Interviewer: The target is a bacterial DUF4406 domain-containing protein: MKVYIAGKITGNPDYKRQFLDAERYLKSQGHITMNPAVLPAGFEHHEYMTICFAMINVCDAVYFLHNWTVSIGARMEFDHAKSIEKILIFQVVERLESPLPSHMYDNPVFLEVGMNAES

The starting design is a 77-residue minibinder: GEEEEREVKYPPRTVTLPSGRTYTYQQTERVIRNPDGTYTYIAELENEKGRVVEVKFKSKNPNIIPILVIEIREPPQ

Here is the predicted structure of the unmutated complex.
Amino acid sequence: MKVYIAGKITGNPDYKRQFLDAERYLKSQGHITMNPAVLPAGFEHHEYMTICFAMINVCDAVYFLHNWTVSIGARMEFDHAKSIEKILIFQVVERLESPLPSHMYDNPVFLEVGMNAES
Amino acid sequence: GEEEEREVKYPPRTVTLPSGRTYTYQQTERVIRNPDGTYTYIAELENEKGRVVEVKFKSKNPNIIPILVIEIREPPQ
């Protein structure tokens, strides 16, 4: 599938790594990724939304990073994706027994659940 | 129209992580028909220690099947 990645960019100093990790996972599953984190700086918010909605329109699915709920842009993308009936995929983060900060973890394991795709 | 709730519990699943450690989870999906004609979707994951993570949202579309991807992060070995 063609999969757009949605998540918190503004005010998130770790967003490049988070979007890259998602891109790697999706590509490892045989998907084509649309990663908005590579867009250049210097545009207005509404201009980014215009671009990102067009990206969503040409994709089959949207992959929502777990922090999407606190992002105005990602919530707008969620409403848009729902309205045009895209496949919705949600990241859930499970951190096993560690006092260490999350950036010290390497090579996360990904498990897909609830895998009934409508034909 | 009264509110209706539909729930599906999937069998628990256990996977072996690269460290040799196991991770067990159980998924539950719920759909609630709201009075305004929208639907509330609730997807939950519960692990063997009782920690629950929830994805919840509303939509006009009655036929959404949300897909969850669990990203598991282990401490460095």
């Amino acid at each position: 599938m063609k999969v757009y990645i949605a998540g918190k960019i503004t005010g998130n100093p770790d967003y490049k790594r988070q979007f890259l990790d998602a891109e790697r996972y999706l590509k490892s599953q045989g998907h084509i990724t649309m990663n908005p984190a590579v867009l250049p700086a210097g545009f207005e918010h509404h201009e980014y939304m215009t671009i990102c909605f067009a990206m969503i329109n040409v994709c089959d699915a949207v992959y929502f990073l777990h922090n999407w709920t606190v992002s105005i842009g990602a919530r707008m993308e969620f409403d848009h994706a729902k309205s045009i009936e895209k496949i919705l995929i949600f990241q859930v983060v499970e951190r096993l027994e560690s006092p260490l900060p999350s950036h010290m973890y390497d090579n996360p394991v990904f498990l897909e659940v609830g895998m009934n795709a409508e034909s | 129209g009264e509110e209706e709730e539909r729930e599906v519990k999937y069998p628990p699943r256990t996977v072996t992580l690269p460290s040799g450690r196991t991770y067990t989870y159980q998924q539950t999906e719920r759909v609630i028909r709201n009075p305004d004609g929208t639907y509330t979707y609730i997807a939950e994951l519960e692990n063997e220690k009782g920690r629950v993570v929830e994805v919840k949202f509303k939509s006009k579309n009655p036929n959404i099947i949300p897909i969850l991807v669990i990203e598991i992060r282990e401490p460095p070995q």

How does it sit?

Designer: Everything here, structure or outcome, is a computed prediction rather than an assay result. The binder's sixth strand lies between two target strands, pairing backbones with Leu88 to Leu96 on one side and Val109 to Val113 on the other. Neighbouring binder strands cover the target's hydrophobic side chains, including Phe90, Val92 and Leu111.

Interviewer: The first step changes the binder's Ile65 to Asn, Leu68 to Asp and Glu74 to Met. What happens?

Designer: Leu68 rests on the target's Phe90 and Val113, while the other two only graze the surface. Predicted binding is greatly reduced, with no reliable placement. Burying a charge at 68 is a plausible cause, but three substitutions share the blame.

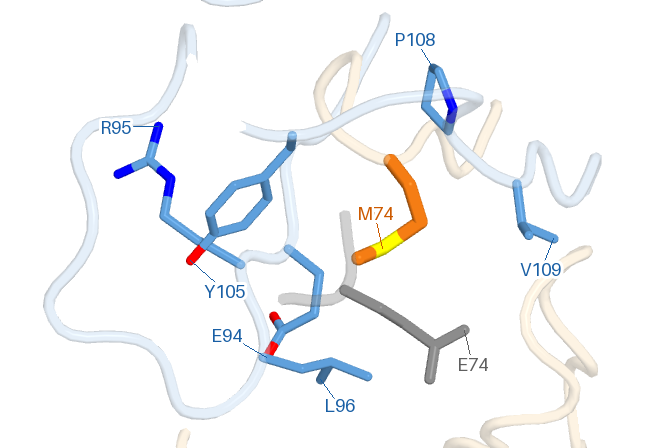
Glu74 to Met, overlaid on the earlier pose near target Leu96 and Tyr105, with the old side chain gray, the new orange and the target blue. Only one of the repeated predictions is pictured each time, with dashes for its possible hydrogen bonds; the discussion ignores those that don't recur across predictions.

Interviewer: What about Val55 to Met, Ile70 to Asp and Ile72 to Val?

Designer: The originals cover the target's Phe90, Leu111 with Val113, and Leu96 with Leu111, respectively. The variant badly underperforms in silico and finds no convincing pose. Aspartate probably suits this oily surface least.

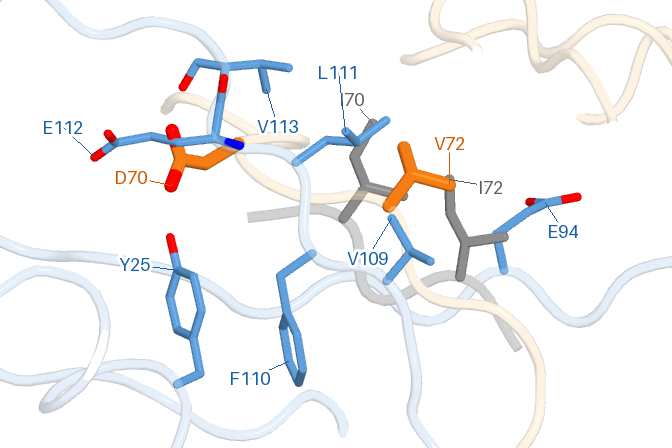
Ile70 to Asp and Ile72 to Val, overlaid near target Val109, Leu111 and Val113.

Interviewer: And Leu17 to Val, Leu45 to Phe and Asn47 to Gln?

Designer: The leucines touch the target's Val109 and Val92, and Asn47 hydrogen-bonds to its Glu94. The modelled interface deteriorates severely, leaving no trustworthy pose. Each substitution alters size, so poor fit is conceivable, but I cannot say where.

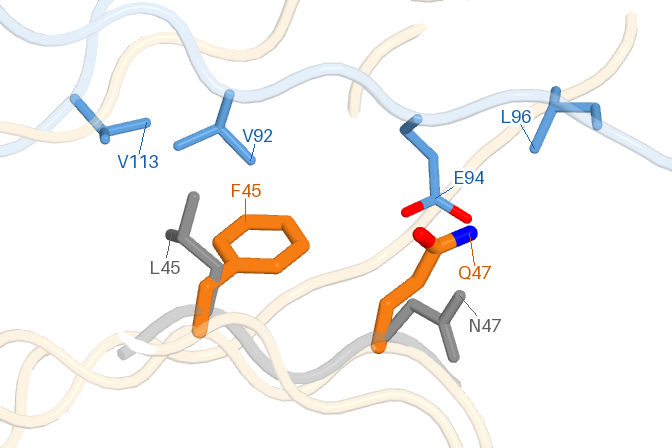
Asn47 to Gln and Leu45 to Phe, overlaid near target Val92 and Glu94.

Interviewer: How does Glu71 to Thr fare alone?

Designer: Glu71, in the central strand, hydrogen-bonds to the target's Gln91 and lies against Pro108 and Phe110. The substitution is predicted to be highly damaging, and the pose becomes uncertain. Threonine branches right beside the backbone, which may fit badly here.

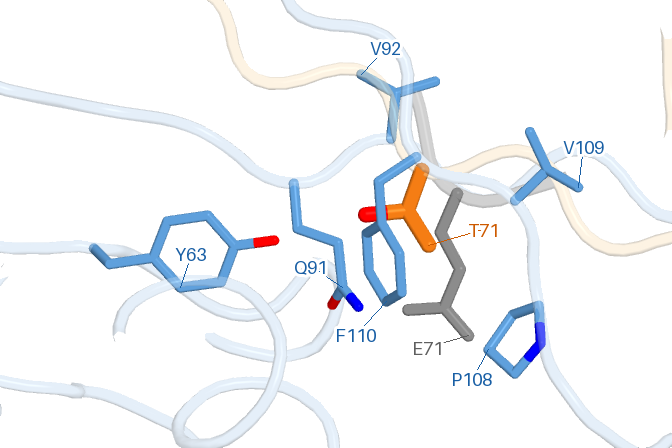
Glu71 to Thr, overlaid near target Gln91, Pro108 and Phe110.

Interviewer: What does Glu29 to Lys do?

Designer: Glu29 just brushes the target's Gly114. Predicted binding is essentially unchanged, so the starting design remains the running best. Lysine also grazes Met115, and binder Gln27 loses its hydrogen bond to Gly114. Charge seems to matter little at this edge.

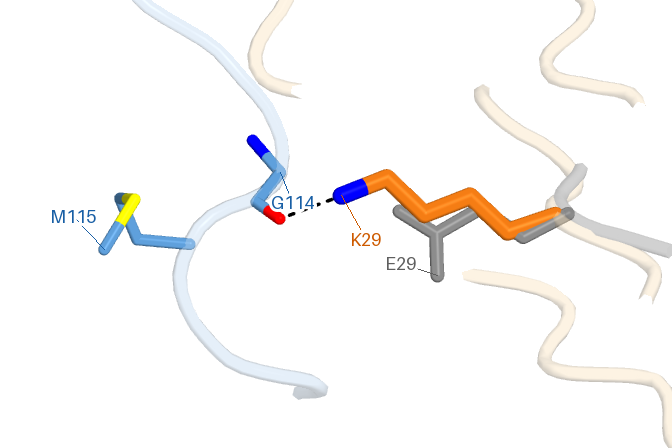
Glu29 to Lys beside target Gly114 and Met115.

Interviewer: Next come Val53 to Ala, Pro66 to Ile and Glu71 to Asn.

Designer: Val53 touches the target's Val92, Pro66 its Phe90, and Glu71 its Gln91, Pro108 and Phe110. This variant outperforms in silico and becomes the running best. Ala53 and Ile66 keep those partners, while Asn71 retains the backbone pairing and lies against Val93 and Phe110. Binder Arg13 and Tyr25 gain hydrogen bonds, though binder Arg51 loses a salt bridge. Isoleucine suits a strand better than proline, which may help, but no substitution can be credited alone.

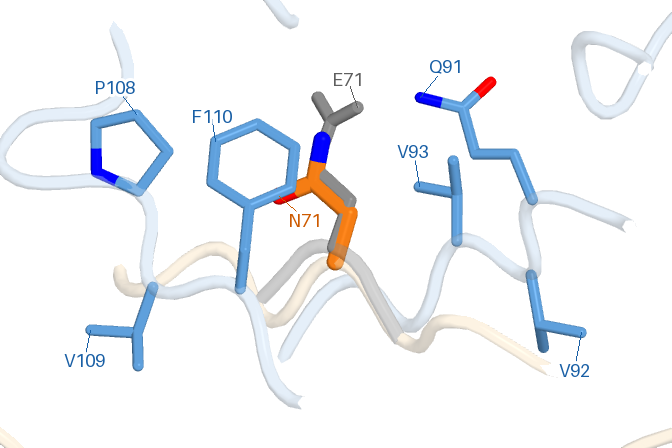
Glu71 to Asn among target Gln91, Val93 and Phe110.

Interviewer: From there, what about Tyr10 to Phe, Arg13 to Met and Pro62 to Arg?

Designer: Tyr10 touches the target's Gly114, Arg13 meets Leu111 and the Glu112 backbone, and Pro62 has no lasting partner. The set is predicted to be tolerated, without gain, and is not kept. Phe10 and Met13 make only glancing contact and Arg62 nothing steady, suggesting these outer contacts are dispensable.

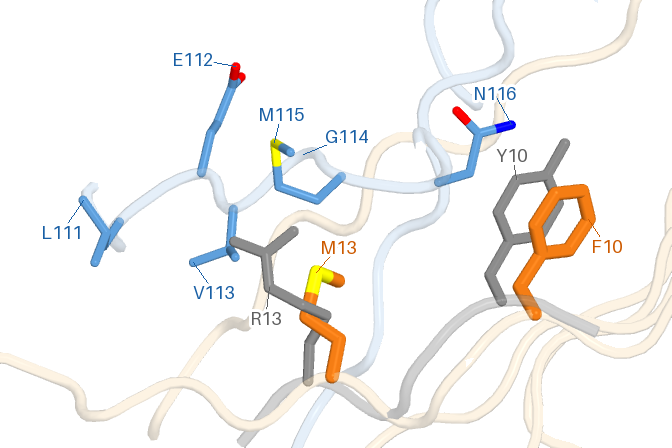
Tyr10 to Phe and Arg13 to Met along target Leu111 to Asn116.

Interviewer: And Ile65 to Val, Ile67 to Leu and Ile70 to Phe?

Designer: Ile65 and Ile67 pack against the target's Ile87, with Ile67 also reaching Ile89 and Met115. Ile70 sits on Leu111. Predicted binding is reduced. Val65 and Leu67 keep most contacts, but Phe70 moves to Val92 and Glu94 and loses its backbone bond to Leu111. The ring may be too bulky.

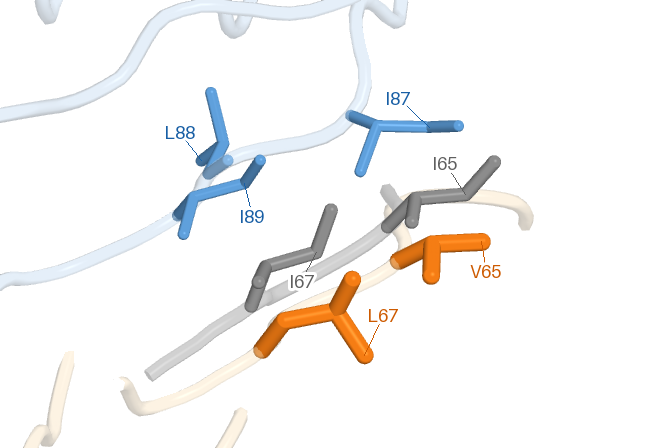
Ile67 to Leu and Ile65 to Val, overlaid beside target Ile87 and Ile89.

Interviewer: Then Asn63 to Ser, Ile66 to Trp and Asn71 to Thr?

Designer: Asn63 has no steady partner, Ile66 touches the target's Phe90, and Asn71 its Val93 and Phe110. The modelled interface deteriorates sharply. Trp66 adds Leu88 and Thr71 keeps its partners, so local contacts don't explain it, although some outlying ones disappear. Threonine is suspect, given its earlier showing alone.

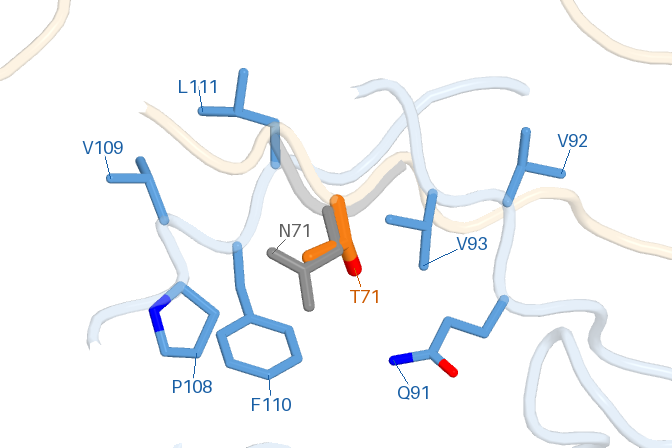
Asn71 to Thr near target Val92, Val93 and Phe110.

Interviewer: What about Asn61 to Ser?

Designer: This loop residue hydrogen-bonds to the target's Lys82 backbone and touches Glu85. The substitution is predicted to be advantageous and joins the running best. Ser61 hydrogen-bonds to Glu85, and binder Ser59 now meets Lys82. The smaller side chain probably lets the loop settle against the end of the target helix.

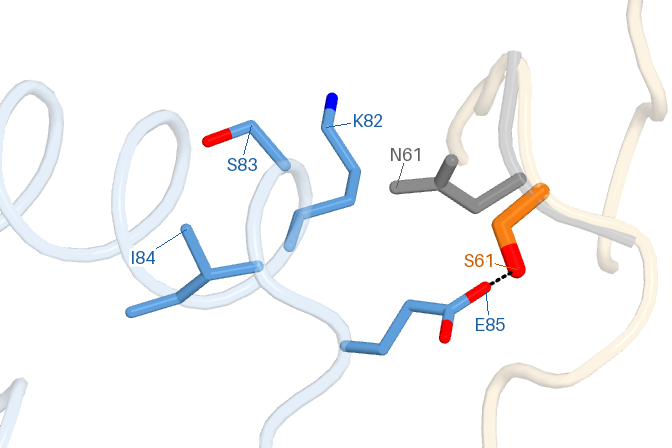
Asn61 to Ser beside target Lys82 and Glu85.

Interviewer: Now Val55 to Asn, Phe57 to His and Ile70 to Val.

Designer: Val55 covers the target's Phe90, Phe57 spans Phe78, Lys82, Leu88 and Phe90, and Ile70 packs against Val92 and Leu111. Predicted binding is much reduced. Asn55 stays on Phe90, but His57 lets go of Leu88 and Phe90, and Val70 keeps only its backbone bond. Thinner hydrophobic cover is the likely reason.

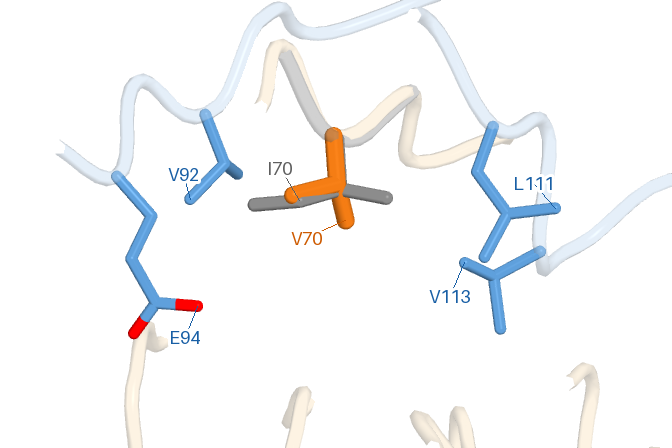
Ile70 to Val near target Val92 and Leu111.

Interviewer: How about Pro18 to Ile, Gln27 to Asp and Ile70 to Lys?

Designer: Pro18 skims the target's Val109, Gln27 meets Val113 and Gly114, and Ile70 covers Val92 and Leu111. The combination is predicted to be severely damaging, with no dependable pose. New charges against nonpolar surface may be responsible.

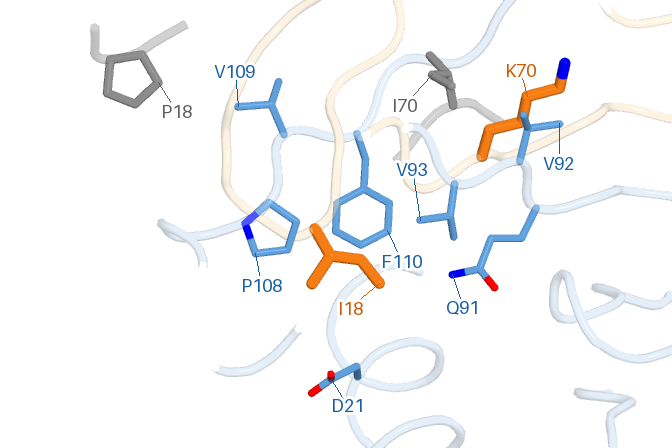
Ile70 to Lys and Pro18 to Ile, overlaid near target Val92, Val109 and Phe110.

Interviewer: And Tyr23 to Phe, Ile72 to Glu and Arg73 to Glu?

Designer: Tyr23 and Ile72 cover the target's Leu96. Arg73 pairs backbones with Glu94 and Leu96, but sits near the like-charged Arg17. The variant underperforms in silico. The pose shifts, Phe23 moves to Glu94, and Glu73 forms a salt bridge with Arg17. Both glutamates lose their backbone pairing, which probably outweighs the better charge match.

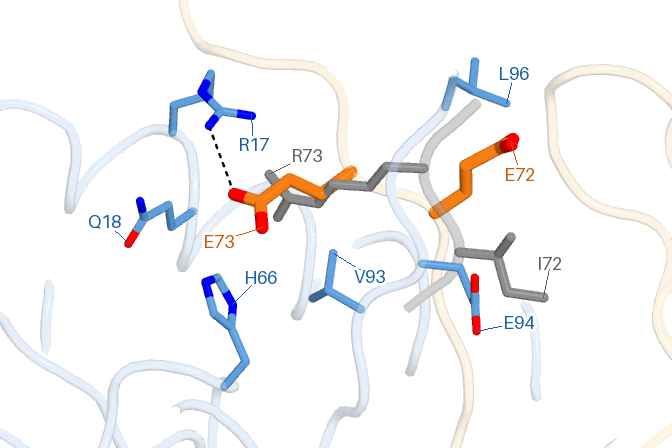
Arg73 to Glu and Ile72 to Glu, overlaid near target Arg17, His66 and Leu96.

Interviewer: What follows from Gln26 to Arg, Ile64 to Ala and Asn71 to Asp?

Designer: Gln26 grazes the target's Val113, Ile64 touches Leu88, and Asn71 lies on Val93 and Phe110. Predicted binding is about unchanged, and the running best stands. Arg26 still only grazes and Ala64 loses contact. Asp71 keeps its pairing and hydrogen-bonds to Gln91, so that position apparently accepts either an acid or an amide.

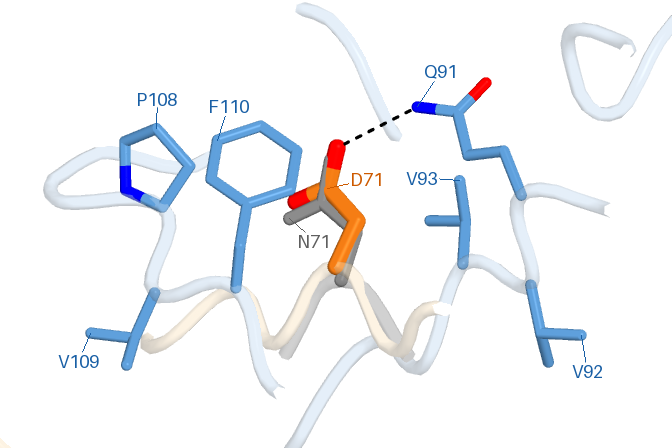
Asn71 to Asp near target Gln91, Val93 and Phe110.

Interviewer: Then Gln26 to Glu, Val55 to Asp and Ile64 to Phe?

Designer: Gln26 brushes the target's Val113, Val55 covers Phe90, and Ile64 meets Leu88. The variant underperforms in silico by a wide margin. Glu26 has no steady contact, while Phe64 adds Lys82 and Glu85. Asp55 presses a charge against Phe90, the likeliest cost, though it is not isolated.

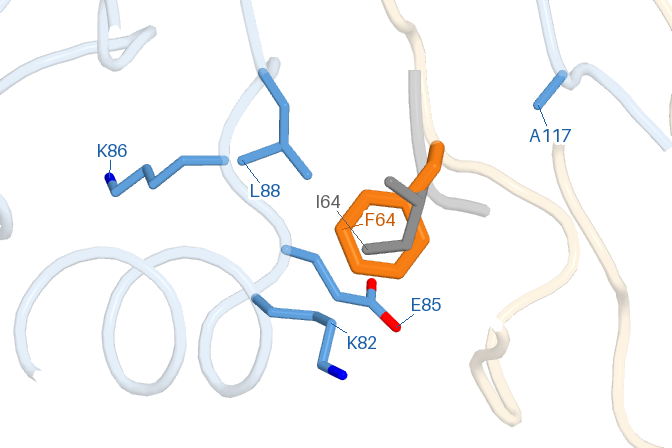
Ile64 to Phe among target Lys82, Glu85 and Leu88.

Interviewer: What does Ile70 to Arg do alone?

Designer: Ile70 packs against the target's Val92 and Leu111 and bonds to the Leu111 backbone. The modelled interface deteriorates. Arginine gives up these contacts for a salt bridge with Glu94, and binder Asn71 and Arg73 lose their backbone bonds to that residue. Isoleucine's fit seems to hold the surrounding strand in place.

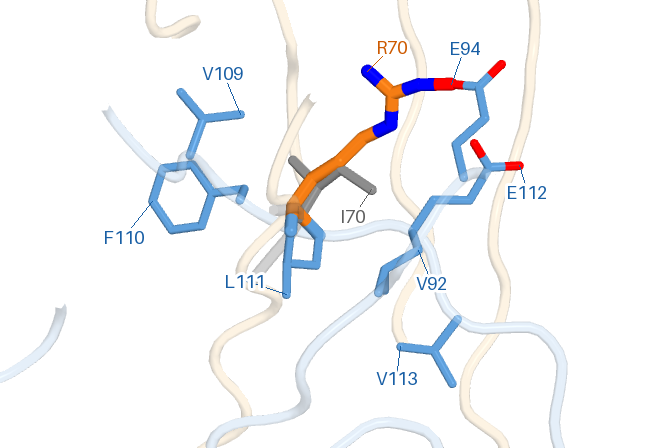
Ile70 to Arg near target Val92, Glu94 and Leu111.

Interviewer: And Ile66 to Gly, Glu74 to Gln and Pro75 to Glu?

Designer: Ile66 rests on the target's Phe90, Glu74 skims Tyr105 and Asp106, and Pro75 touches Ser98. Predicted binding is heavily reduced. Gln74 packs against Tyr105 and Glu75 against Arg95, while Gly66 loses Phe90. Glycine may also loosen the strand.

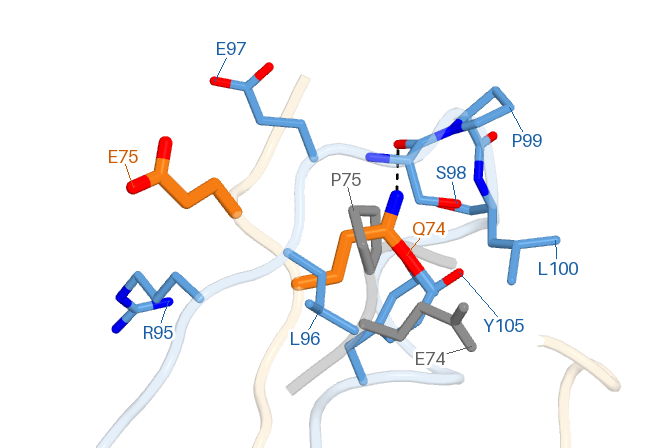
Glu74 to Gln and Pro75 to Glu near target Arg95, Ser98 and Tyr105.

Interviewer: How does Pro18 to Glu fare?

Designer: Pro18 has only slight contact with the target's Val109. The modelled interface is neither better nor worse, and the substitution is not kept. Glu18 has no steady partner, so it probably faces solvent.

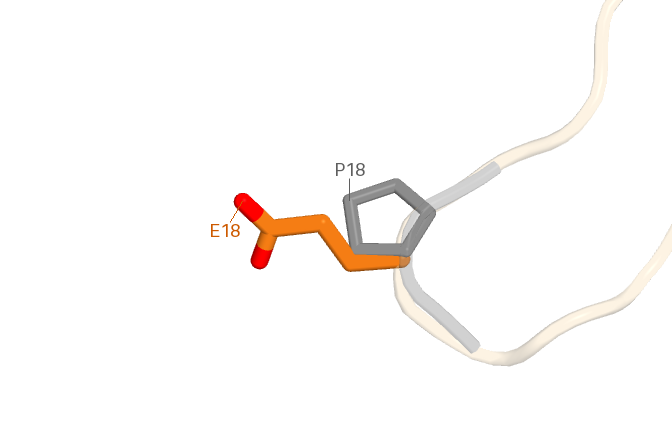
Pro18 to Glu in overlay, with no target residue close enough to draw.

Interviewer: And Phe57 to Pro?

Designer: Phe57 fills the space among the target's Phe78, Lys82, Leu88 and Phe90. The substitution is predicted to be damaging. Proline reaches only Phe78, so it likely leaves the patch underfilled and may distort the binder's strand.

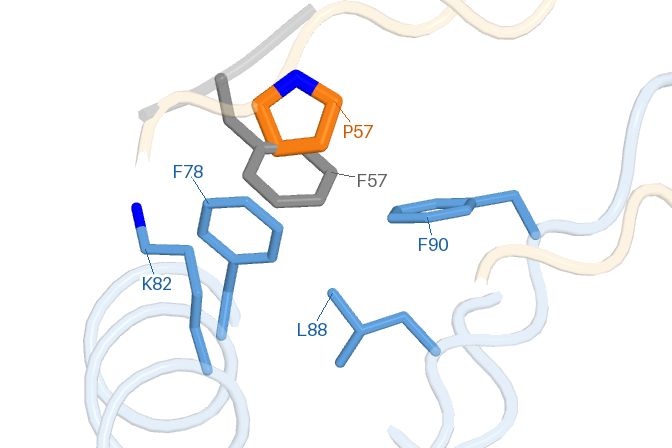
Phe57 to Pro among target Phe78, Lys82, Leu88 and Phe90.

Interviewer: Which design is best overall?

Designer: The one carrying Val53 to Ala, Asn61 to Ser, Pro66 to Ile and Glu71 to Asn. It far outperforms the start in silico, with a confidently modelled interface: GEEEEREVKYPPRTVTLPSGRTYTYQQTERVIRNPDGTYTYIAELENEKGRVAEVKFKSKSPNIIIILVINIREPPQ

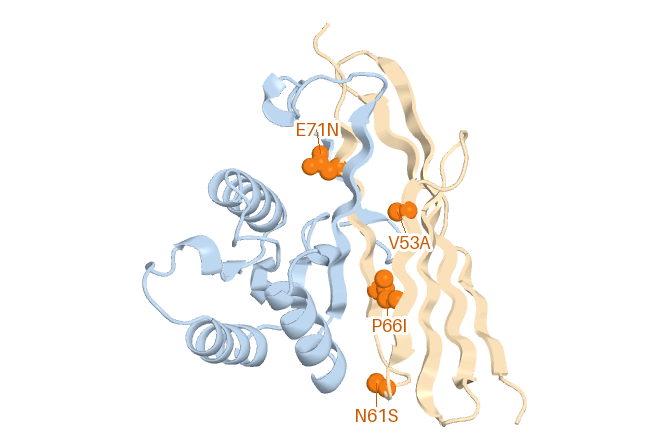
The final complex, target pale blue and binder pale orange, with side chains that differ from the start as orange spheres.

Interviewer: So what does this target want from a binder?

Designer: The predictions favor a continuous strand, binder positions 65 to 73, paired with target strands on both sides. The clearest side-chain preferences are isoleucine at 70 over the target's Val92 and Leu111, phenylalanine at 57 in the patch between Phe78 and Phe90, and a small hydrogen-bonding serine at 61 beside Glu85. Position 71 accepts asparagine or aspartate, but threonine fares badly.

Combined substitutions suggest, less firmly, keeping binder positions 55, 66, 68 and 72 hydrophobic and moderately sized. Peripheral positions such as 18 and 29 tolerate charge changes. The predictions argue against placing charges on the hydrophobic core, or trading backbone pairing for a salt bridge.